Mutating a minibinder against a cupin domain

A histidine, set in a loop just after a serine and a glycine, is the most distinctive residue of this binding site. The target is a cupin type-2 domain-containing protein from Actinomycetota, and the binder is an 89-residue minibinder. Every structure and binding effect described here was computed, not measured.

Target sequence: MGDLNALVQFADRGIVSKTLVDCPKVKLILFGMKTGQTISGHSAGTPATIHVLGGAGTIRIGETEYEGRPGCLYYMPAGQYHALTSTDDLVFLLDLFR

Starting binder: GFSNEVSLWYNIEDKEDVDEVVEEEGYEELFELYERLKKKGKVESFMIKKDLKNGTSYIFELPGDYENLDVFEVKSLEEAYKKLEELLQ

At the start, the binder's first strand paired with the target through backbone hydrogen bonds to Ile15, Ser17 and Thr19, while binder loops reached the target's Tyr81. Each mutant was made from the current lead and compared with it. Mutated residues are always the binder's, and the residues they contact are the target's.

1. The first mutant had valine in place of Leu8, which packed on Val16 from the first strand, and phenylalanine in place of Val18, a helix residue with no steady target contact. It ranked higher and became the current lead. Val8 packed on Gly14, while Phe18 made no lasting contact. Valine's preference for strands may have helped, though the two mutations were not separated.

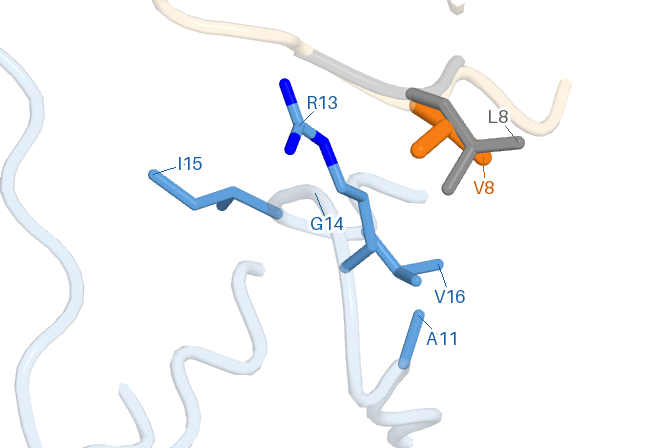
Valine in place of Leu8 near Gly14 and Val16, with the old side chain gray, the new one orange and target residues blue. The close-ups each come from a single predicted structure, whose polar contacts are dashed; only those that persist from model to model count as bonds in the text.

2. Leucine went in place of Phe2, which lay against Met1, and phenylalanine in place of Asp17, which formed a salt bridge with Arg13. The modelled interaction got much weaker. Leu2 only grazed Leu20, Phe17 packed on Arg13, and the binder's Tyr66 lost a backbone hydrogen bond to Gln80. Losing either the aromatic contact or the charge pair could have been responsible.

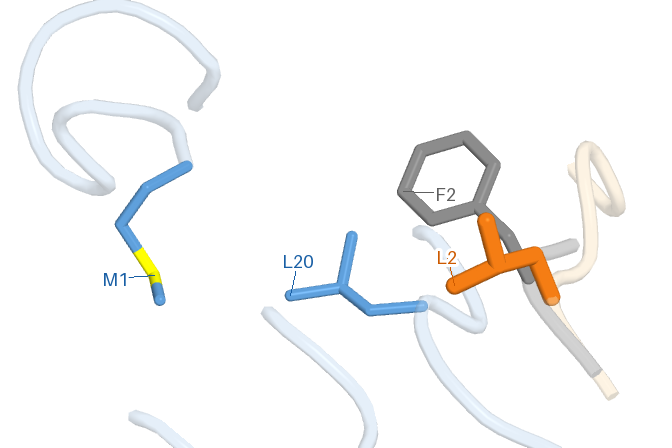
Leucine in place of Phe2, with the target's Met1 and Leu20.

3. Next came lysine in place of Glu44, which had no steady contact, and tyrosine in place of Glu61, which touched Gly41. The pair was predicted to stabilize the complex and was carried forward. Lys44 hydrogen-bonded to Tyr81 and the Gly41 backbone, and Tyr61 packed on Ser40 and His42. The binder's Ser45 and Asp70 also gained hydrogen bonds to this loop, although Tyr66 lost contacts. A donor for the backbone and a ring beside the histidine plausibly suited the loop better than two carboxylates.

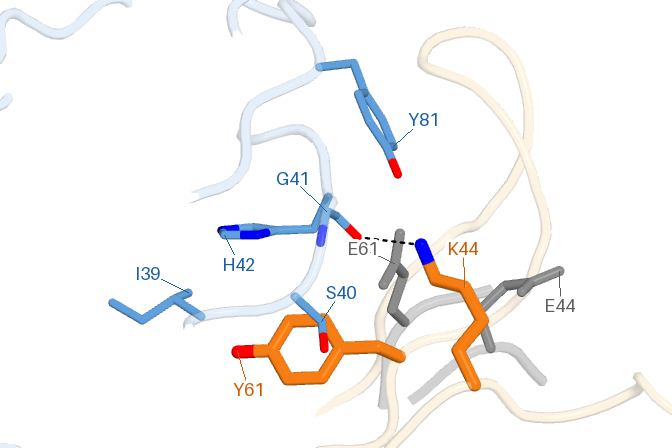
Tyrosine in place of Glu61 and lysine in place of Glu44, beside Ser40, Gly41, His42 and Tyr81.

4. Two starting residues returned: leucine in place of Val8, which packed on Gly14, and glutamate in place of Tyr61, which packed on Ser40 and His42. This mutant ranked lower. Leu8 and Glu61 went back to Val16 and Gly41, and the binder's Lys44 lost its bond to Gly41. At least one of Val8 and Tyr61 therefore appeared to be contributing.

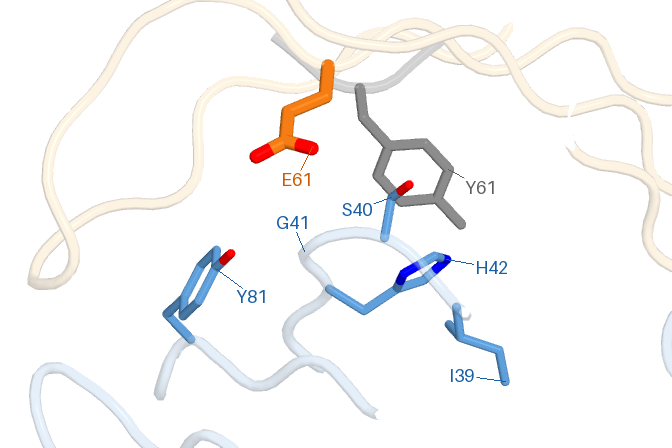
Glutamate in place of Tyr61, with the target's Ser40, Gly41 and His42.

5. This mutant combined serine in place of Glu5, which bonded backbone to backbone with Thr19 and sat near the like-charged Asp22, with histidine in place of Tyr61, the ring on Ser40 and His42. The modelled interaction weakened. Ser5 kept the backbone bond and His61 kept both partners, but the binder's Trp9 stopped packing on Ser17. The smaller ring may have covered the loop less well, and removing the like charge did not rescue the pair.

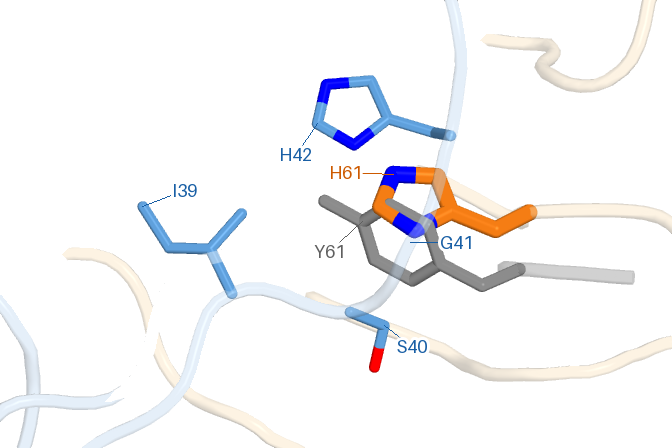
Histidine in place of Tyr61, next to the target's Ser40 and His42.

6. Leucine was tried in place of Glu5, still paired with Thr19, along with aspartate in place of Tyr66, which now rested on Gly79. The mutations were predicted to destabilize the complex. Leu5 preserved the backbone bond, but Asp66 found no steady partner, and the binder's Asn11 lost its bond to the Thr38 backbone. A short, charged side chain was probably a poor substitute for the ring's packing surface.

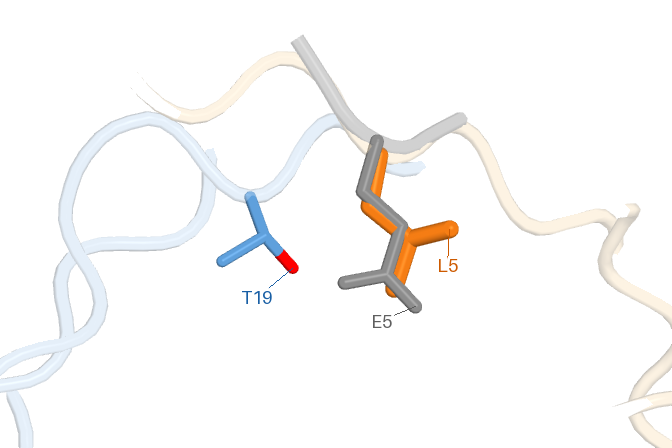
Leucine in place of Glu5, beside the target's Thr19.

7. Here isoleucine went in place of Glu20, a salt-bridge partner of Arg13, and phenylalanine in place of Val71, which packed on His42. The mutant ranked far lower. No reliable bound arrangement emerged, so its contacts could not be read. A lost charge pair and crowding at the histidine were both possible causes.

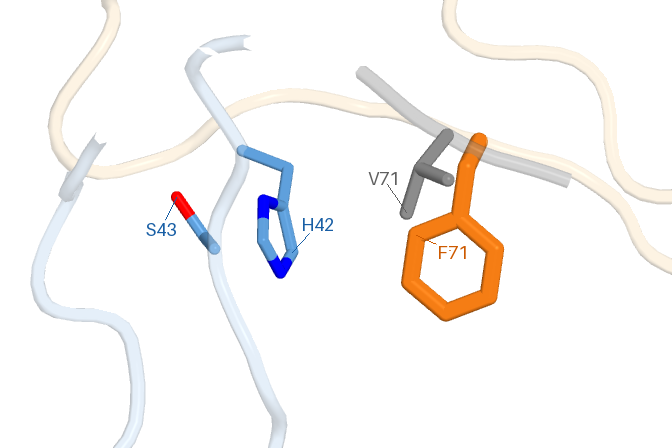
Phenylalanine in place of Val71 near His42 and Ser43, with the mutant laid onto the earlier design's pose.

8. The mutations were phenylalanine in place of Val8, which lay on Gly14, and glutamate in place of Asp65, which brushed Ser43. The modelled interaction got weaker. Phe8 reached Ala11 and Val16, Glu65 had no steady contact, and the binder's Lys44 lost both hydrogen bonds. Extra bulk on the strand may have shifted the binder enough to disturb the loop contacts.

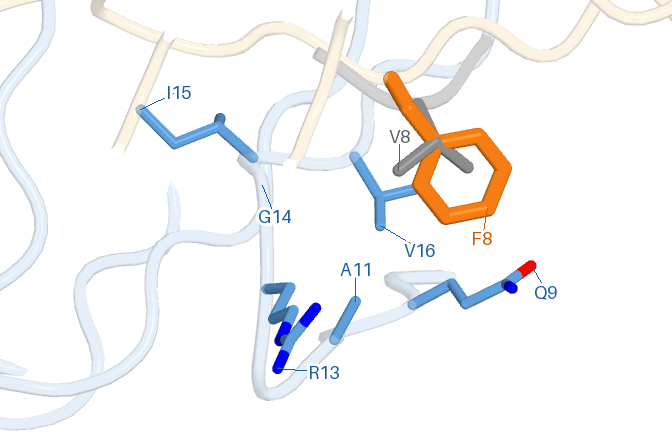
Phenylalanine in place of Val8, near the target's Ala11, Gly14 and Val16.

9. Glutamine in place of Glu5, the residue near Asp22, came with tyrosine in place of Trp9, which packed on Ile15, Ser17 and Phe31 and hydrogen-bonded to Ser17. The ranking stayed about the same, and the current lead was kept. Both residues retained their backbone bonds, but Tyr9 packed only on Ile15. Either the indole's wider reach mattered little, or removing the charge at position 5 offset its loss.

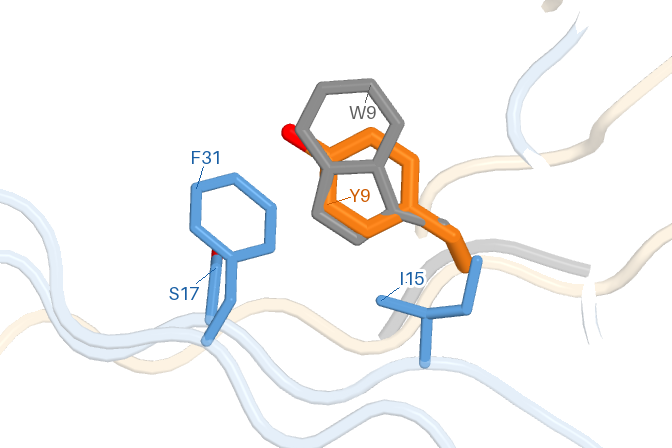
Tyrosine in place of Trp9, with the target's Ile15, Ser17 and Phe31.

10. This time tyrosine stood in place of Glu5, paired with Thr19, and asparagine in place of Asp65, at the edge of Ser43. The modelled interaction was essentially unchanged, so neither mutation was kept. Tyr5 packed on Thr19 and hydrogen-bonded to Asp22, while Asn65 made no steady contact. Contacts lost by the binder's Phe2 and Ser3 may have cancelled any benefit.

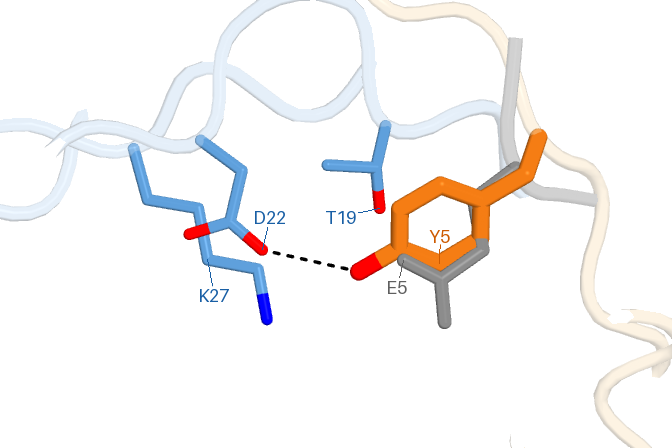
Tyrosine in place of Glu5, near the target's Thr19 and Asp22.

11. Serine in place of Tyr61, which covered Ser40 and His42, was paired with glycine in place of Asp65, which lightly touched Ser43. The result ranked lower. Neither new residue held a target contact, and the binder's Lys44 again lost both hydrogen bonds. Serine was presumably too short to reach the loop, and glycine may have added unhelpful flexibility.

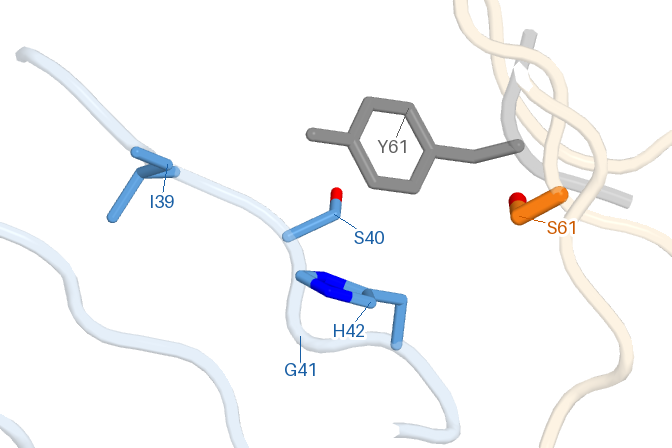
Serine in place of Tyr61, with the target's Ser40, Gly41 and His42.

12. Aspartate went in place of Ser7, whose backbone paired with Ser17, and asparagine in place of Tyr61, the partner of Ser40 and His42. Together they were predicted to destabilize the complex. Asp7 kept the pairing, but Asn61 only skimmed the loop, and the binder's Lys44 lost its bonds. This fitted a need for a large ring at position 61, although aspartate's low strand propensity could also have contributed.

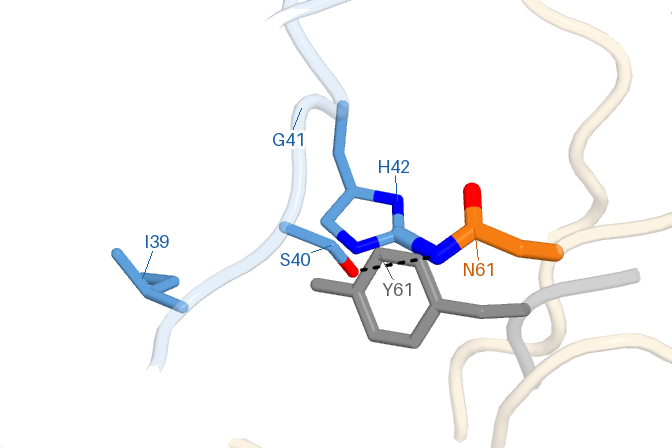
Asparagine in place of Tyr61, beside the target's Ser40, Gly41 and His42.

13. The next mutant had asparagine in place of Ser45, which hydrogen-bonded to Ser40, and isoleucine in place of Val71, which sat against His42. The modelled interaction became weaker. Both kept their partners, but the binder's Trp9 came off Ser17 and Phe31, and Lys44 lost its bond to Gly41. The larger side chains may have pushed the surfaces apart.

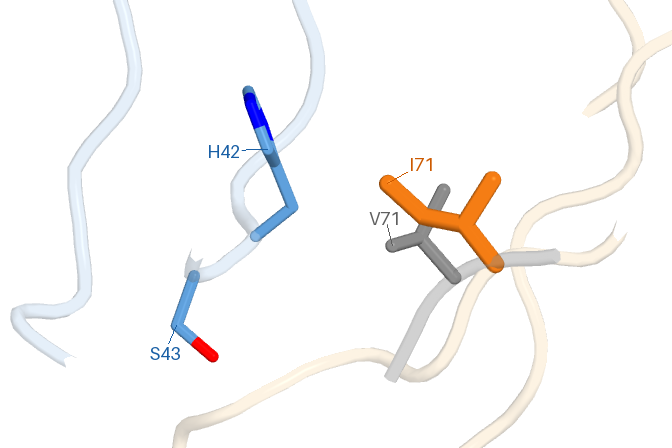
Isoleucine in place of Val71, with the target's His42 and Ser43.

14. Glutamate was put in place of Gly1, which loosely touched the stretch from Leu20 to Cys23, and threonine in place of Asn4, which grazed Thr19. The mutant ranked about level with the current lead, which stayed. Glu1 brushed Met1, and Thr4 brushed Thr19 and Leu20. Such light contacts probably contributed little in either form.

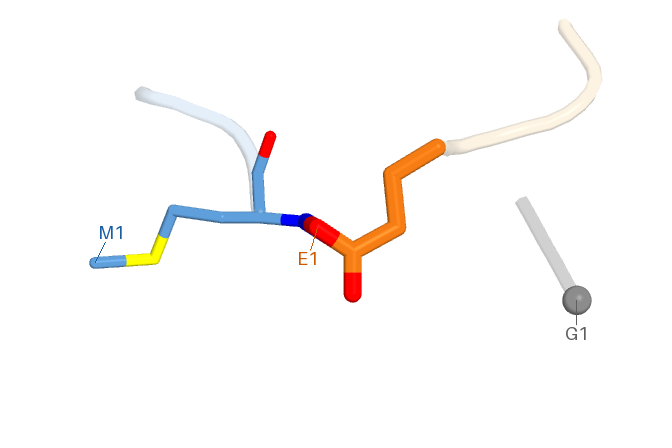
Glutamate in place of Gly1 near the target's Met1, with the old binder laid onto the new pose.

15. Phenylalanine in place of Asp17, salt-bridged to Arg13, was combined with threonine in place of Leu69, which by then had no steady contact. The modelled interaction got stronger, and this became the current lead. Phe17 packed on Arg13, Thr69 packed on His42 and Tyr81, and the binder's Asn11 gained a hydrogen bond to Gln37. An aromatic face can suit arginine, and threonine may have fitted the loop more snugly. Phe17 was also in mutant 2, which pointed to Leu2 as the problem there, though the backgrounds differed.

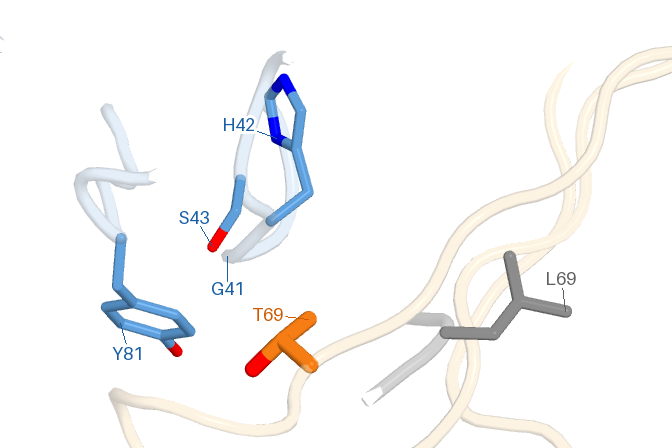
Threonine in place of Leu69 near His42 and Tyr81, with the old binder laid onto the new pose.

16. Tyrosine in place of Gly1, which lightly touched Leu20 and Val21, came with methionine in place of Ser7, paired with Ser17. The pair was predicted to destabilize the complex greatly. Tyr1 packed on Cys23 and Met7 kept the backbone bond, but the binder's Ser3 and Glu5 both lost contacts with Thr19. Added bulk may have pried up this end of the strand pairing.

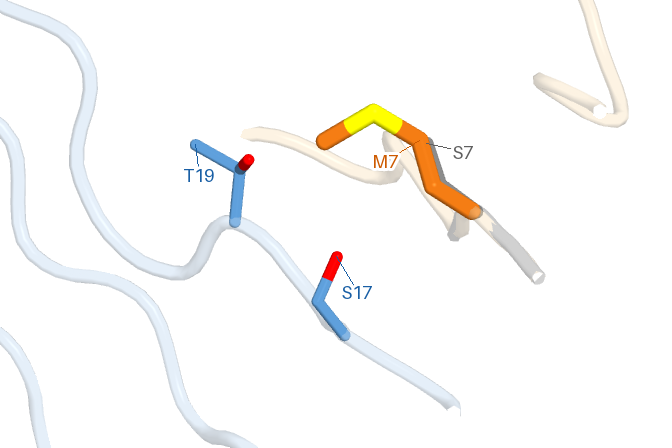
Methionine in place of Ser7, with the target's Ser17 and Thr19.

17. Leucine went in place of Val8, now only lightly touching Ala11, Ile15 and Val16, and histidine in place of Tyr66, now packed on Arg60, Gly62, Glu63 and Tyr81. This mutant ranked far lower. Leu8 packed on Gly14, but His66 made only glancing contacts, and the binder's Trp9 and Asn11 lost Phe31 and Gln37 respectively. The missing tyrosine surface was a likely cause, although Leu8 had also been part of a lower-ranked pair in mutant 4.

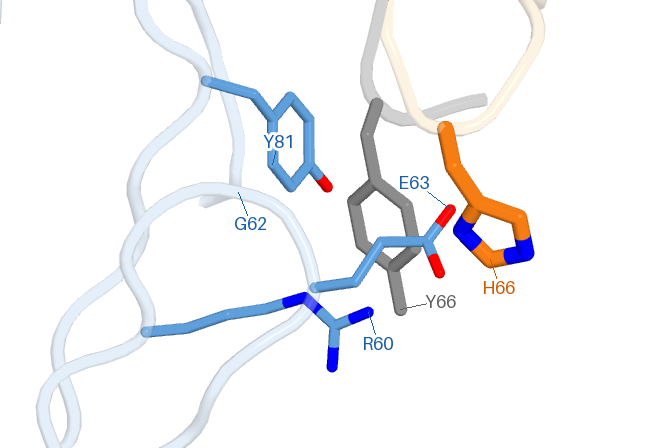
Histidine in place of Tyr66, among the target's Arg60, Gly62, Glu63 and Tyr81.

The best design overall was mutant 15, carrying Val8, Phe17, Phe18, Lys44, Tyr61 and Thr69. It ranked far higher than the start, and its interface was predicted with confidence.

Final binder: GFSNEVSVWYNIEDKEFFDEVVEEEGYEELFELYERLKKKGKVKSFMIKKDLKNGTSYIFYLPGDYENTDVFEVKSLEEAYKKLEELLQ

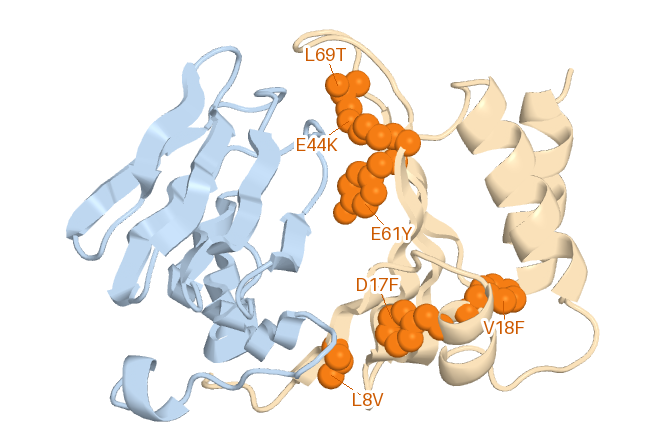
The whole final complex, with the target pale blue, the binder pale orange and side chains that differ from the start as orange spheres.

Because mutations came in pairs, preferences at single positions remain inferences. The predictions favored a binder strand paired with the target's Ile15, Ser17 and Thr19, with compact side chains at binder positions 7 and 8 and an aromatic at 9, whether tryptophan or tyrosine. Position 5 kept its backbone bond with every side chain tried. At the target's Arg13, the favored arrangement was a ring from binder position 17 alongside a carboxylate from position 20.

Around the target's Ser40, Gly41, His42 and Tyr81, the predictions favored tyrosines at binder positions 61 and 66, a lysine donor at 44, and small side chains at 45, 69 and 71. They argued against shrinking either tyrosine, giving up Phe2 or Glu20, and adding bulk at positions 7, 8, 45 or 71.